# Comparing minibinder variants against a Leptospira DUF5615 protein

The target is a DUF5615 domain-containing protein from Leptospira.

Target sequence: MQVKILADENVDFRIIQKLRESGFTVQSVLEDFRSYGDFEILQIAKKSNSILLTLDKDFGEWVFAHKEDPIGIVLLRYHPKEFQEITNTLFKFLDQHGAKLYGKFAVLTVSKVRVREIHL

Starting binder sequence: GELVNSEFFKDMFAELQDFFDEVMDEFEAKNGINNKVDEEPKEVTLLFFKEFFEFESQAAGMTVKEAKKLLKKHKKRFKKRLIKLLEKLLQ

Predicted starting complex, target first:
Amino acid sequence: MQVKILADENVDFRIIQKLRESGFTVQSVLEDFRSYGDFEILQIAKKSNSILLTLDKDFGEWVFAHKEDPIGIVLLRYHPKEFQEITNTLFKFLDQHGAKLYGKFAVLTVSKVRVREIHL
Amino acid sequence: GELVNSEFFKDMFAELQDFFDEVMDEFEAKNGINNKVDEEPKEVTLLFFKEFFEFESQAAGMTVKEAKKLLKKHKKRFKKRLIKLLEKLLQ
């Protein structure tokens, strides 16, 4: 079963479009949940069993400090000139590892993916 | 001086996380570790949180200037401990 993705407001819409074209179910915070705070976004992802896709590293502190589970989070870290590379990295990662991200926090750069357990 | 608050601690968490990433990148480069996807050992994650929460506890009630100076000391200690742990895990 393909993972569901909740894309935070800071995720480039072109990434959302390409994910949808590839068959991922992607819900956009900008489209559906404007004005929601970080906690509310986390609760939406939890309730829908979605992987939260974001560029906001502050989610890391929130999730680990509050022991929030069973959510999966993918944090994208890239320069604008790396857009194609990070998009390709994201697709490959979600295709290969998406089903295993429940309860994990992954940081993706063009060169490296680091995956942490949220519940310790 | 301005006293630390919850927003300050969010900023310092992010700063320690960036520092952690730098140390990990340097260690992996030195040791020829090039895995694209890396599952972080739980001991490493626990060390990071132990260091941050100890910093947070010690910084309570300080000015921002005092707390930033304290964080520098914590970063030095954390790097030393992290490298030692990583070397042990490579064995």
């Amino acid at each position: 079963m393909q993972v569901k993705i909740l894309a935070d407001e800071n995720v480039d819409f072109r990434i959302i479009q390409k994910l949808r074209e590839s068959g991922f179910t992607v819900q956009s915070v900008l489209e559906d949940f404007r004005s929601y705070g970080d906690f509310e976004i986390l609760q939406i992802a939890k309730k829908s069993n979605s992987i939260l896709l974001t560029l906001d590293k502050d989610f890391g502190e929130w999730v680990f400090a509050h022991k929030e589970d069973p959510i999966g989070i993918v944090l994208l870290r890239y320069h604008p000139k790396e857009f194609q590379e990070i998009t390709n990295t994201l697709f490959k990662f979600l295709d290969q590892h998406g089903a295993k991200l429940y309860g994990k926090f992954a940081v993706l750069t063009v060169s490296k993916v680091r995956v942490r357990e949220i519940h310790l | 001086g301005e006293l630390v608050n919850s927003e300050f601690f969010k900023d310092m968490f992010a700063e320690l996380q960036d520092f952690f990433d730098e140390v990990m990148d340097e260690f992996e480069a030195k040791n020829g570790i090039n895995n694209k996807v890396d599952e972080e050992p739980k001991e490493v994650t626990l060390l990071f949180f132990k260091e941050f929460f100890e910093f947070e506890s010690q910084a309570a009630g300080m000015t921002v200037k005092e707390a930033k100076k304290l964080l520098k000391k914590h970063k030095k200690r954390f790097k030393k401990r992290l490298i030692k742990l990583l070397e042990k895990l490579l064995q």

All structures and outcomes here are computed predictions, not laboratory measurements.

## E15Q

What happens when E15Q removes a negative charge from the binder's first helix?

Result: The variant ranks about the same as the start, which remains the working design. Neither glutamate nor glutamine keeps a steady contact with the target, which probably explains the tolerance. Elsewhere, binder E39 comes near the similarly charged target E117, at no evident cost.

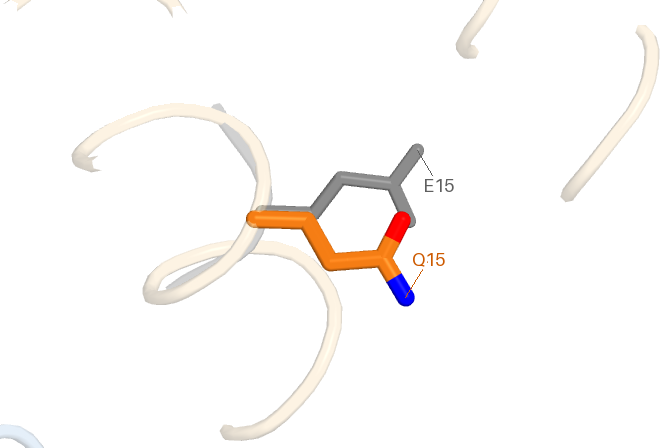
E15Q, with the old side chain in gray and the new one in orange; target residues, blue in close-ups, are too distant to appear here. Throughout, dashed lines are the polar contacts of just the one model drawn; the text follows the consensus of the predictions, so the two can differ.

## F13N

Can a small polar side chain stand in for an aromatic ring in the first helix, as in F13N?

Result: F13N ranks worse and is set aside. Binder F13 lies against target G60 and E61, whereas the asparagine variant cannot be placed on the target with confidence. Glycine has no side chain and leaves helix surface exposed, so a broad ring plausibly covers this spot better than a short amide.

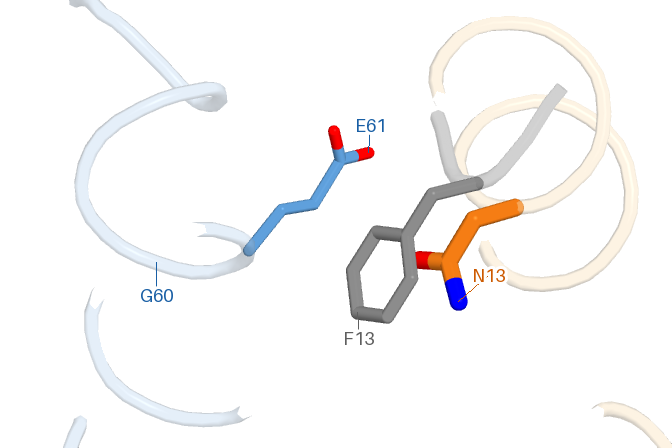
F13N, shown with target G60 and E61.

## V37I

How does the binder's strand respond when V37I adds a single carbon?

Result: The variant ranks worse, so valine stays. Binder V37 rests against target V113, but with isoleucine there is no reliable pose to inspect. Both side chains are hydrophobic and branch close to the backbone, so limited room is a reasonable, though unconfirmed, explanation.

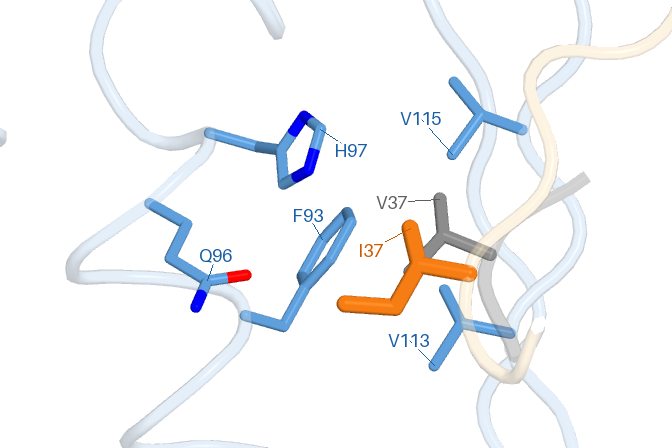
V37I among target F93, Q96, H97, V113 and V115.

## D21Y

What follows when D21Y exchanges a short acid in the first helix for a large aromatic residue?

Result: This variant ranks far better and becomes the working design. Binder D21 forms a salt bridge with target R116, while Y21 instead settles against target V107 and R114. Binder D38 also loses its packing against target K112.

A tyrosine ring can cover both a valine and the long side chain of an arginine. Burying that surface may be worth more than the salt bridge, whose charged partners can also be satisfied by water.

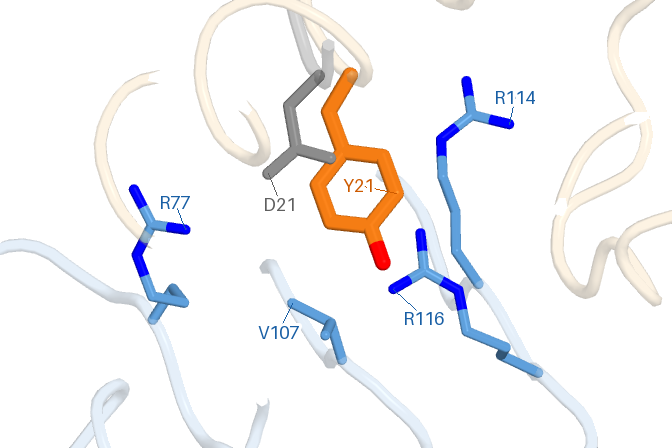
D21Y with target R77, V107, R114 and R116.

## D38V

How does D38V fare, replacing an acid in the binder's strand with a small hydrophobic residue?

Result: It ranks better and joins Y21 in the working design. Binder D38 has a salt bridge to target R114 and backbone hydrogen bonds to target V113 and V115. Valine gives up the bridge, keeps the backbone pairing and, in this model, touches target K112. Side chains that branch at the beta carbon favor strand geometry much more than aspartate does, so valine may steady the pairing.

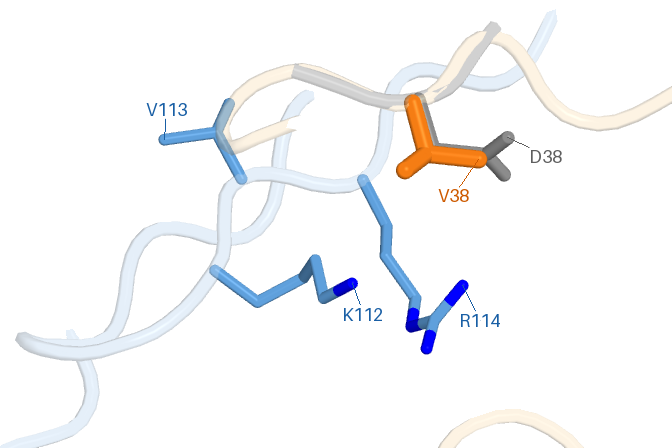
D38V beside target K112, V113 and R114.

## E40H

Just beyond the binder's strand lies a loop. What does E40H do there?

Result: The variant ranks far worse and is dropped. Binder E40 pairs its backbone with target V115, and its side chain lies along target R116 and forms a salt bridge with it. The histidine variant's placement is too uncertain to show which interaction matters. Its compact, rigid ring may fit poorly where a flexible chain lies comfortably.

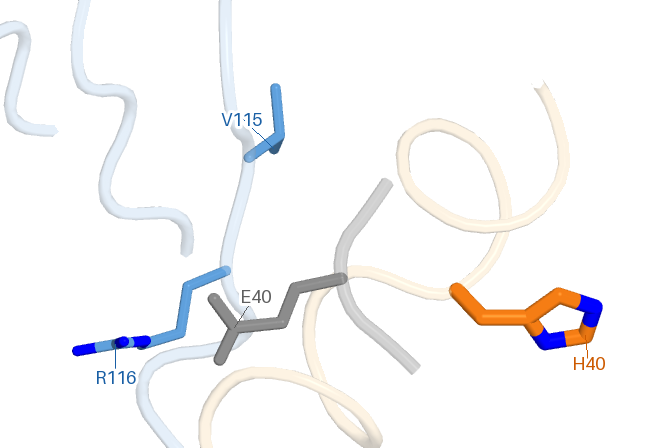
The E40H variant laid onto the earlier design's pose, with target V115 and R116.

## E56K

Does reversing a charge in the binder's second helix with E56K move the ranking?

Result: The ranking is essentially unchanged, and the working design keeps E56. Neither side chain has a consistent target partner in this comparison, which likely leaves the position free to carry either charge.

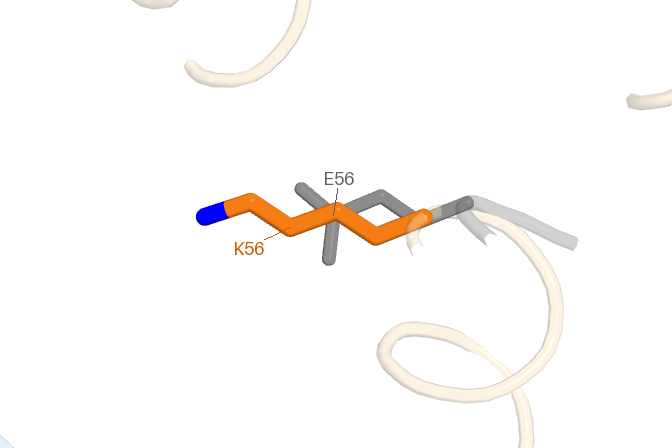
E56K, with no target residue near enough to draw.

## D18L + F49A

What comes of D18L + F49A, which puts a hydrophobic residue in the first helix and removes a ring from the second?

Result: The pair ranks worse, and neither change is kept. Binder D18 has a salt bridge to target R77, which leucine only grazes. Binder F49 lies against target F64 and R116, while alanine retains only F64. Elsewhere, binder K10 and F13 gain packing against target E61 and F64 respectively, and binder D11 approaches the like charge of target D58.

The lost charge pairing, the reduced hydrophobic surface or both could be responsible, since neither change is tested alone.

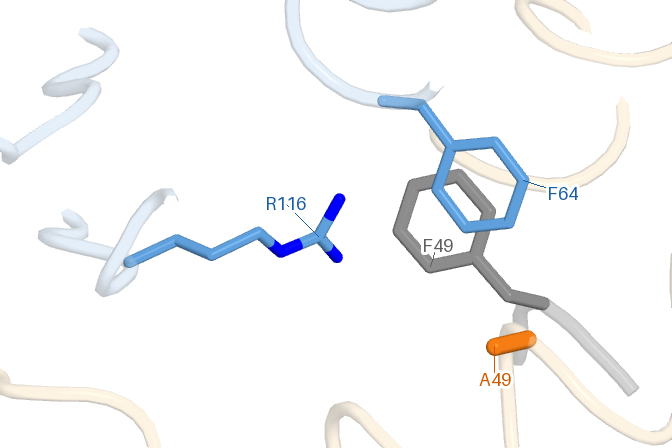
F49A with target F64 and R116.

## E7Q + F20Q

Suppose glutamine replaces both an acid and an aromatic residue in the first helix. Where does E7Q + F20Q rank?

Result: It ranks better, and both changes enter the working design. Binder E7 has no lasting target contact, but Q7 hydrogen-bonds to target D58. Binder F20 merely brushes target R116, whereas Q20 hydrogen-bonds to it. An amide can donate to an acid or accept from an arginine, so either change could contribute.

Binder K10, D11 and F13 also approach target E61, D58 and F64 respectively. They do the same in D18L + F49A, so those shifts alone are unlikely to explain the gain.

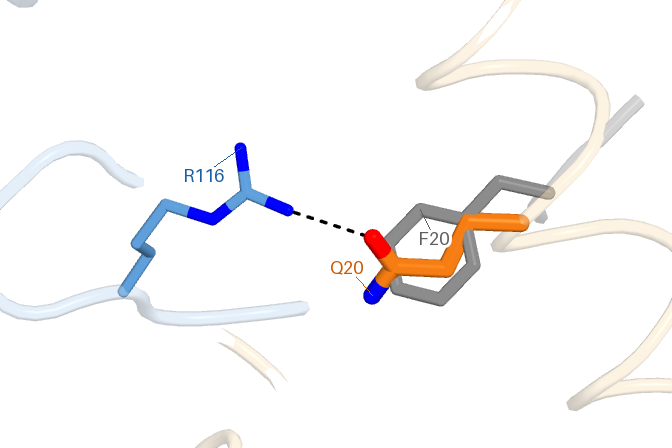
F20Q next to target R116.

## K42E

What is the effect of K42E, a switch from positive to negative early in the second helix?

Result: The variant ranks level with the working design, which retains K42. Lysine and glutamate both lean on target L120. That contact probably uses the hydrocarbon stretch they share, making the charge at the tip less important.

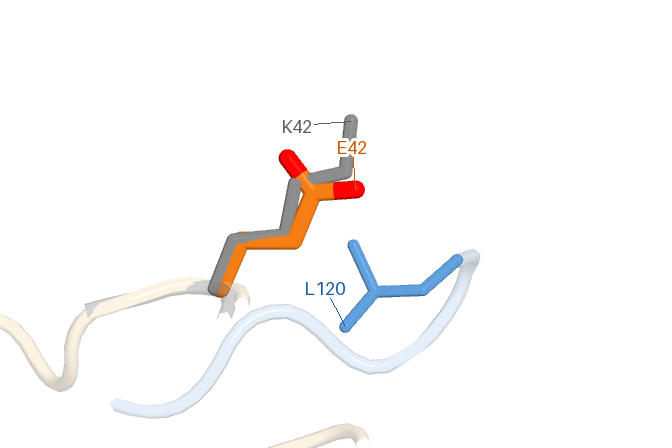
K42E alongside target L120.

## E39P

Proline restricts the backbone. How does E39P play out in the binder's strand?

Result: It ranks far worse, and E39 stays. The salt bridge from binder E39 to target K104 disappears, and proline makes only glancing contact with target V115. Binder N35 loses its backbone hydrogen bond to target K112, although binder V38 gains packing there. Proline lacks a backbone NH and fits poorly in a regular strand, so distortion may add to the cost of the missing bridge.

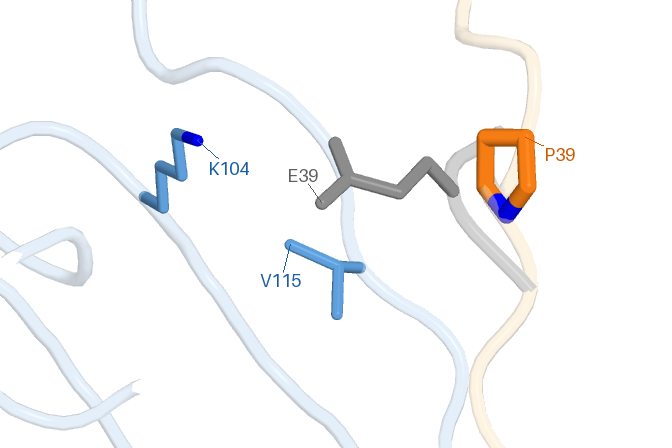
E39P with target K104 and V115.

## E40M

Back in the loop after the binder's strand, what does methionine do in E40M?

Result: The ranking holds about steady, and the change is not adopted. Binder M40 loses glutamate's salt bridge to target R116 but keeps the backbone bond to target V115 and lies against target R114, V115 and R116. Binder Q17 also loses its hydrogen bond to target R116.

A negative charge therefore seems dispensable here. Glutamate and methionine share a flexible reach that histidine lacks, and added packing may offset the lost polar contacts.

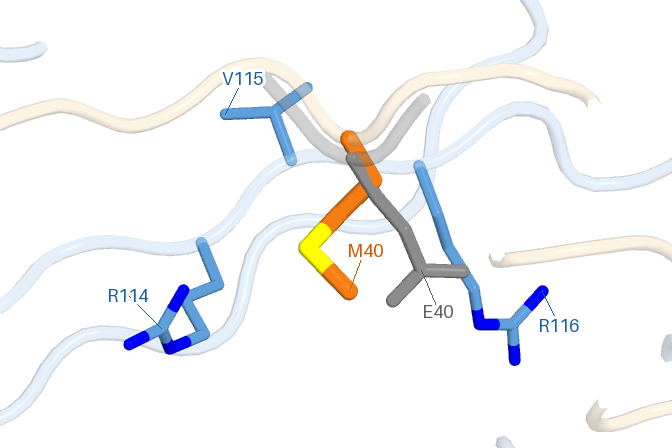
E40M beside target R114, V115 and R116.

## F49L + F53N

What if F49L + F53N takes two aromatic rings out of the second helix?

Result: The pair ranks about the same, leaving the working design as it is. Binder F49 touches target F64, R116 and L120, while leucine reaches only F64. Binder F53 also meets target F64, but asparagine finds no regular partner. Neither ring appears essential, perhaps because leucine still covers enough of the target's phenylalanine.

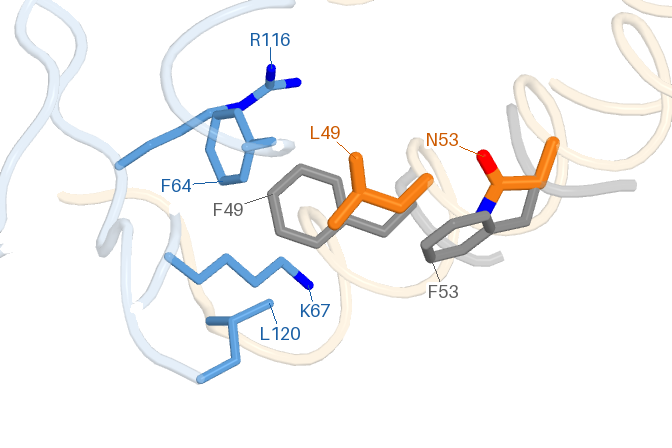
F49L + F53N with target F64, K67, R116 and L120.

## Q7R + Q20E

How do charged side chains compare with neutral amides when Q7R + Q20E alters the first helix?

Result: There is no clear difference in rank, so both glutamines remain. Hydrogen bonds become salt bridges with the same partners, binder R7 with target D58 and binder E20 with target R116. Binder K10 stops packing against target D58. Charged groups cost more to pull out of water, which may cancel their added attraction, though the two changes could also offset each other.

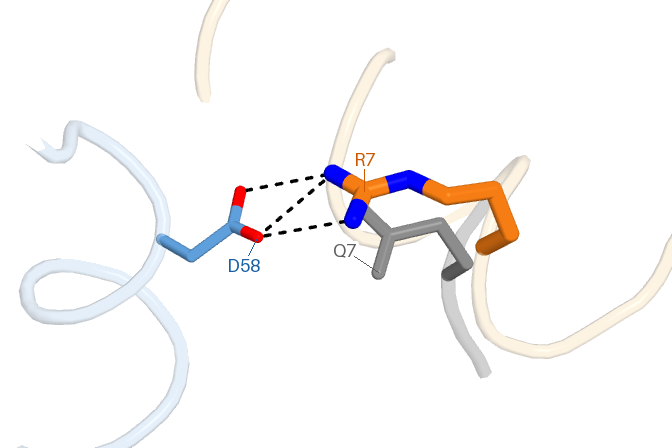
Q7R next to target D58.

## F49W

What does a larger ring do in the second helix, as in F49W?

Result: The variant ranks on a par with the working design and is not carried forward. Binder W49 keeps phenylalanine's contacts with target F64 and L120, loses target R116 and reaches target K67 and I118. The contacts do not explain why this wider reach brings no gain.

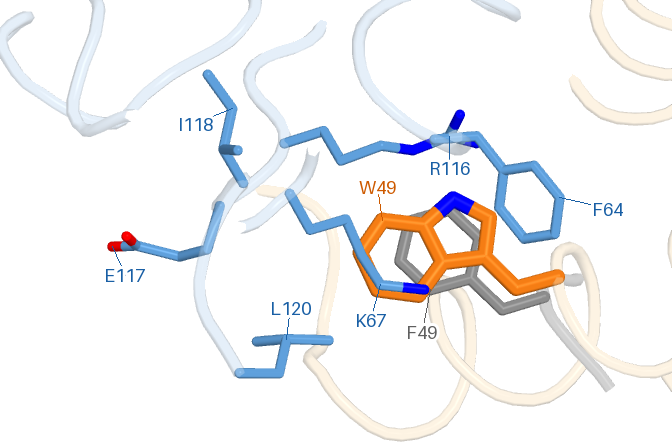
F49W among target F64, K67, R116, E117, I118 and L120.

## K36P + F49L

Where does K36P + F49L land, with proline in the loop before the strand and leucine in the second helix?

Result: It ranks about the same, and neither change is taken up. Binder K36 hydrogen-bonds to target T89 and the backbone of target V110, and rests against target S111 and K112. Proline loses these contacts but preserves the backbone bond to target V113. Binder L49 again keeps target F64 while losing R116 and L120.

Backbone pairing may be what matters most at binder position 36. The contrast with E39P suggests that this loop accommodates proline more easily than the strand does.

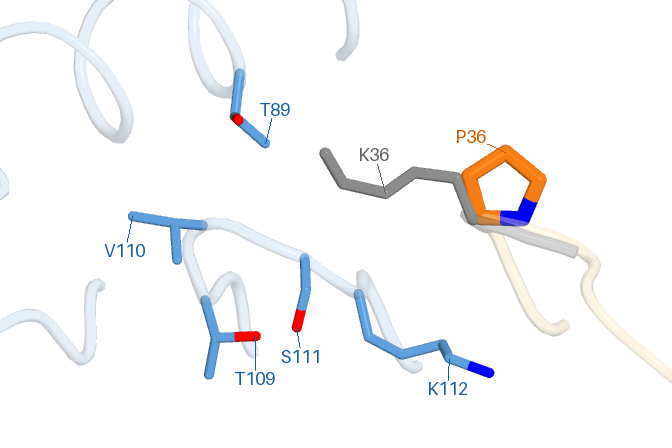
K36P with target T89, T109, V110, S111 and K112.

## V38I

Does an extra carbon matter at strand position 38, in V38I?

Result: The ranking hardly moves, and V38 is retained. Isoleucine keeps valine's backbone bonds to target V113 and V115 and touches target K112, which valine no longer does in the working design. Meanwhile, binder F13 loses contact with target F64, and binder N35 loses its backbone bond to target K112. The tie fits the idea that either beta-branched residue supports the strand here, unlike at binder position 37.

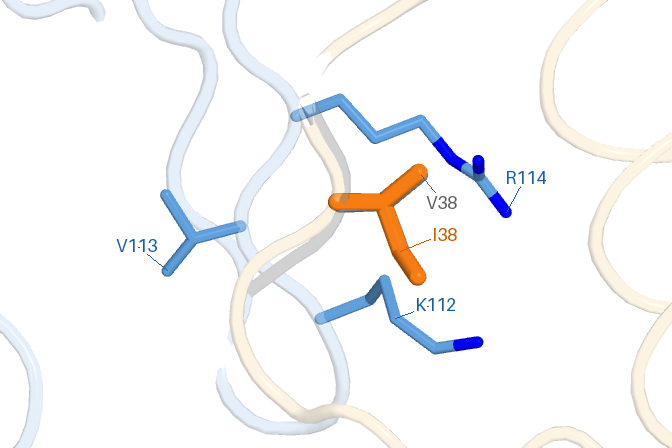
V38I beside target K112, V113 and R114.

## What this target wants from a binder

The best design overall carries E7Q + F20Q + D21Y + D38V. It ranks far better than the start, and its interface is predicted with confidence.

Final binder sequence: GELVNSQFFKDMFAELQDFQYEVMDEFEAKNGINNKVVEEPKEVTLLFFKEFFEFESQAAGMTVKEAKKLLKKHKKRFKKRLIKLLEKLLQ

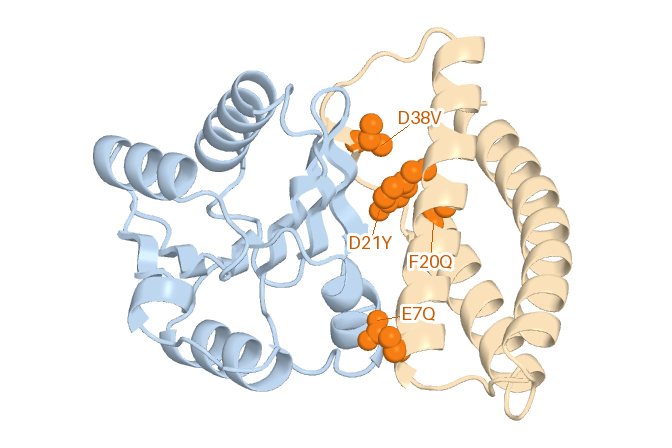
The final complex, with the target in pale blue, the binder in pale orange and the side chains of E7Q + F20Q + D21Y + D38V as orange spheres.

The predictions favor a binder that pairs a short strand with the target's, using the backbone at binder positions 36, 38 and 40 to hold target V113 and V115. Along this stretch of the binder they prefer valine at 37, valine or isoleucine at 38, glutamate at 39 facing target K104, and a flexible glutamate or methionine at 40.

In the first helix, they favor aromatic rings at binder position 13, over target G60 and E61, and at 21, against target V107 and R114. Polar side chains at binder positions 7 and 20, tested only together, suit target D58 and R116 as either amides or complementary charges. Binder D18 pairs with target R77, and binder D25 and E28 with target R114, though their individual contributions are untested.

The second helix appears more permissive. Binder position 49 can meet target F64 with phenylalanine, tryptophan or, in the combinations tried, leucine. Charge makes little difference at binder positions 42 and 56, or at 15 in the first helix.

For predicted binding, the binder changes to avoid are proline at 39 and histidine at 40 above all, followed by asparagine at 13, isoleucine at 37 and the combination D18L + F49A.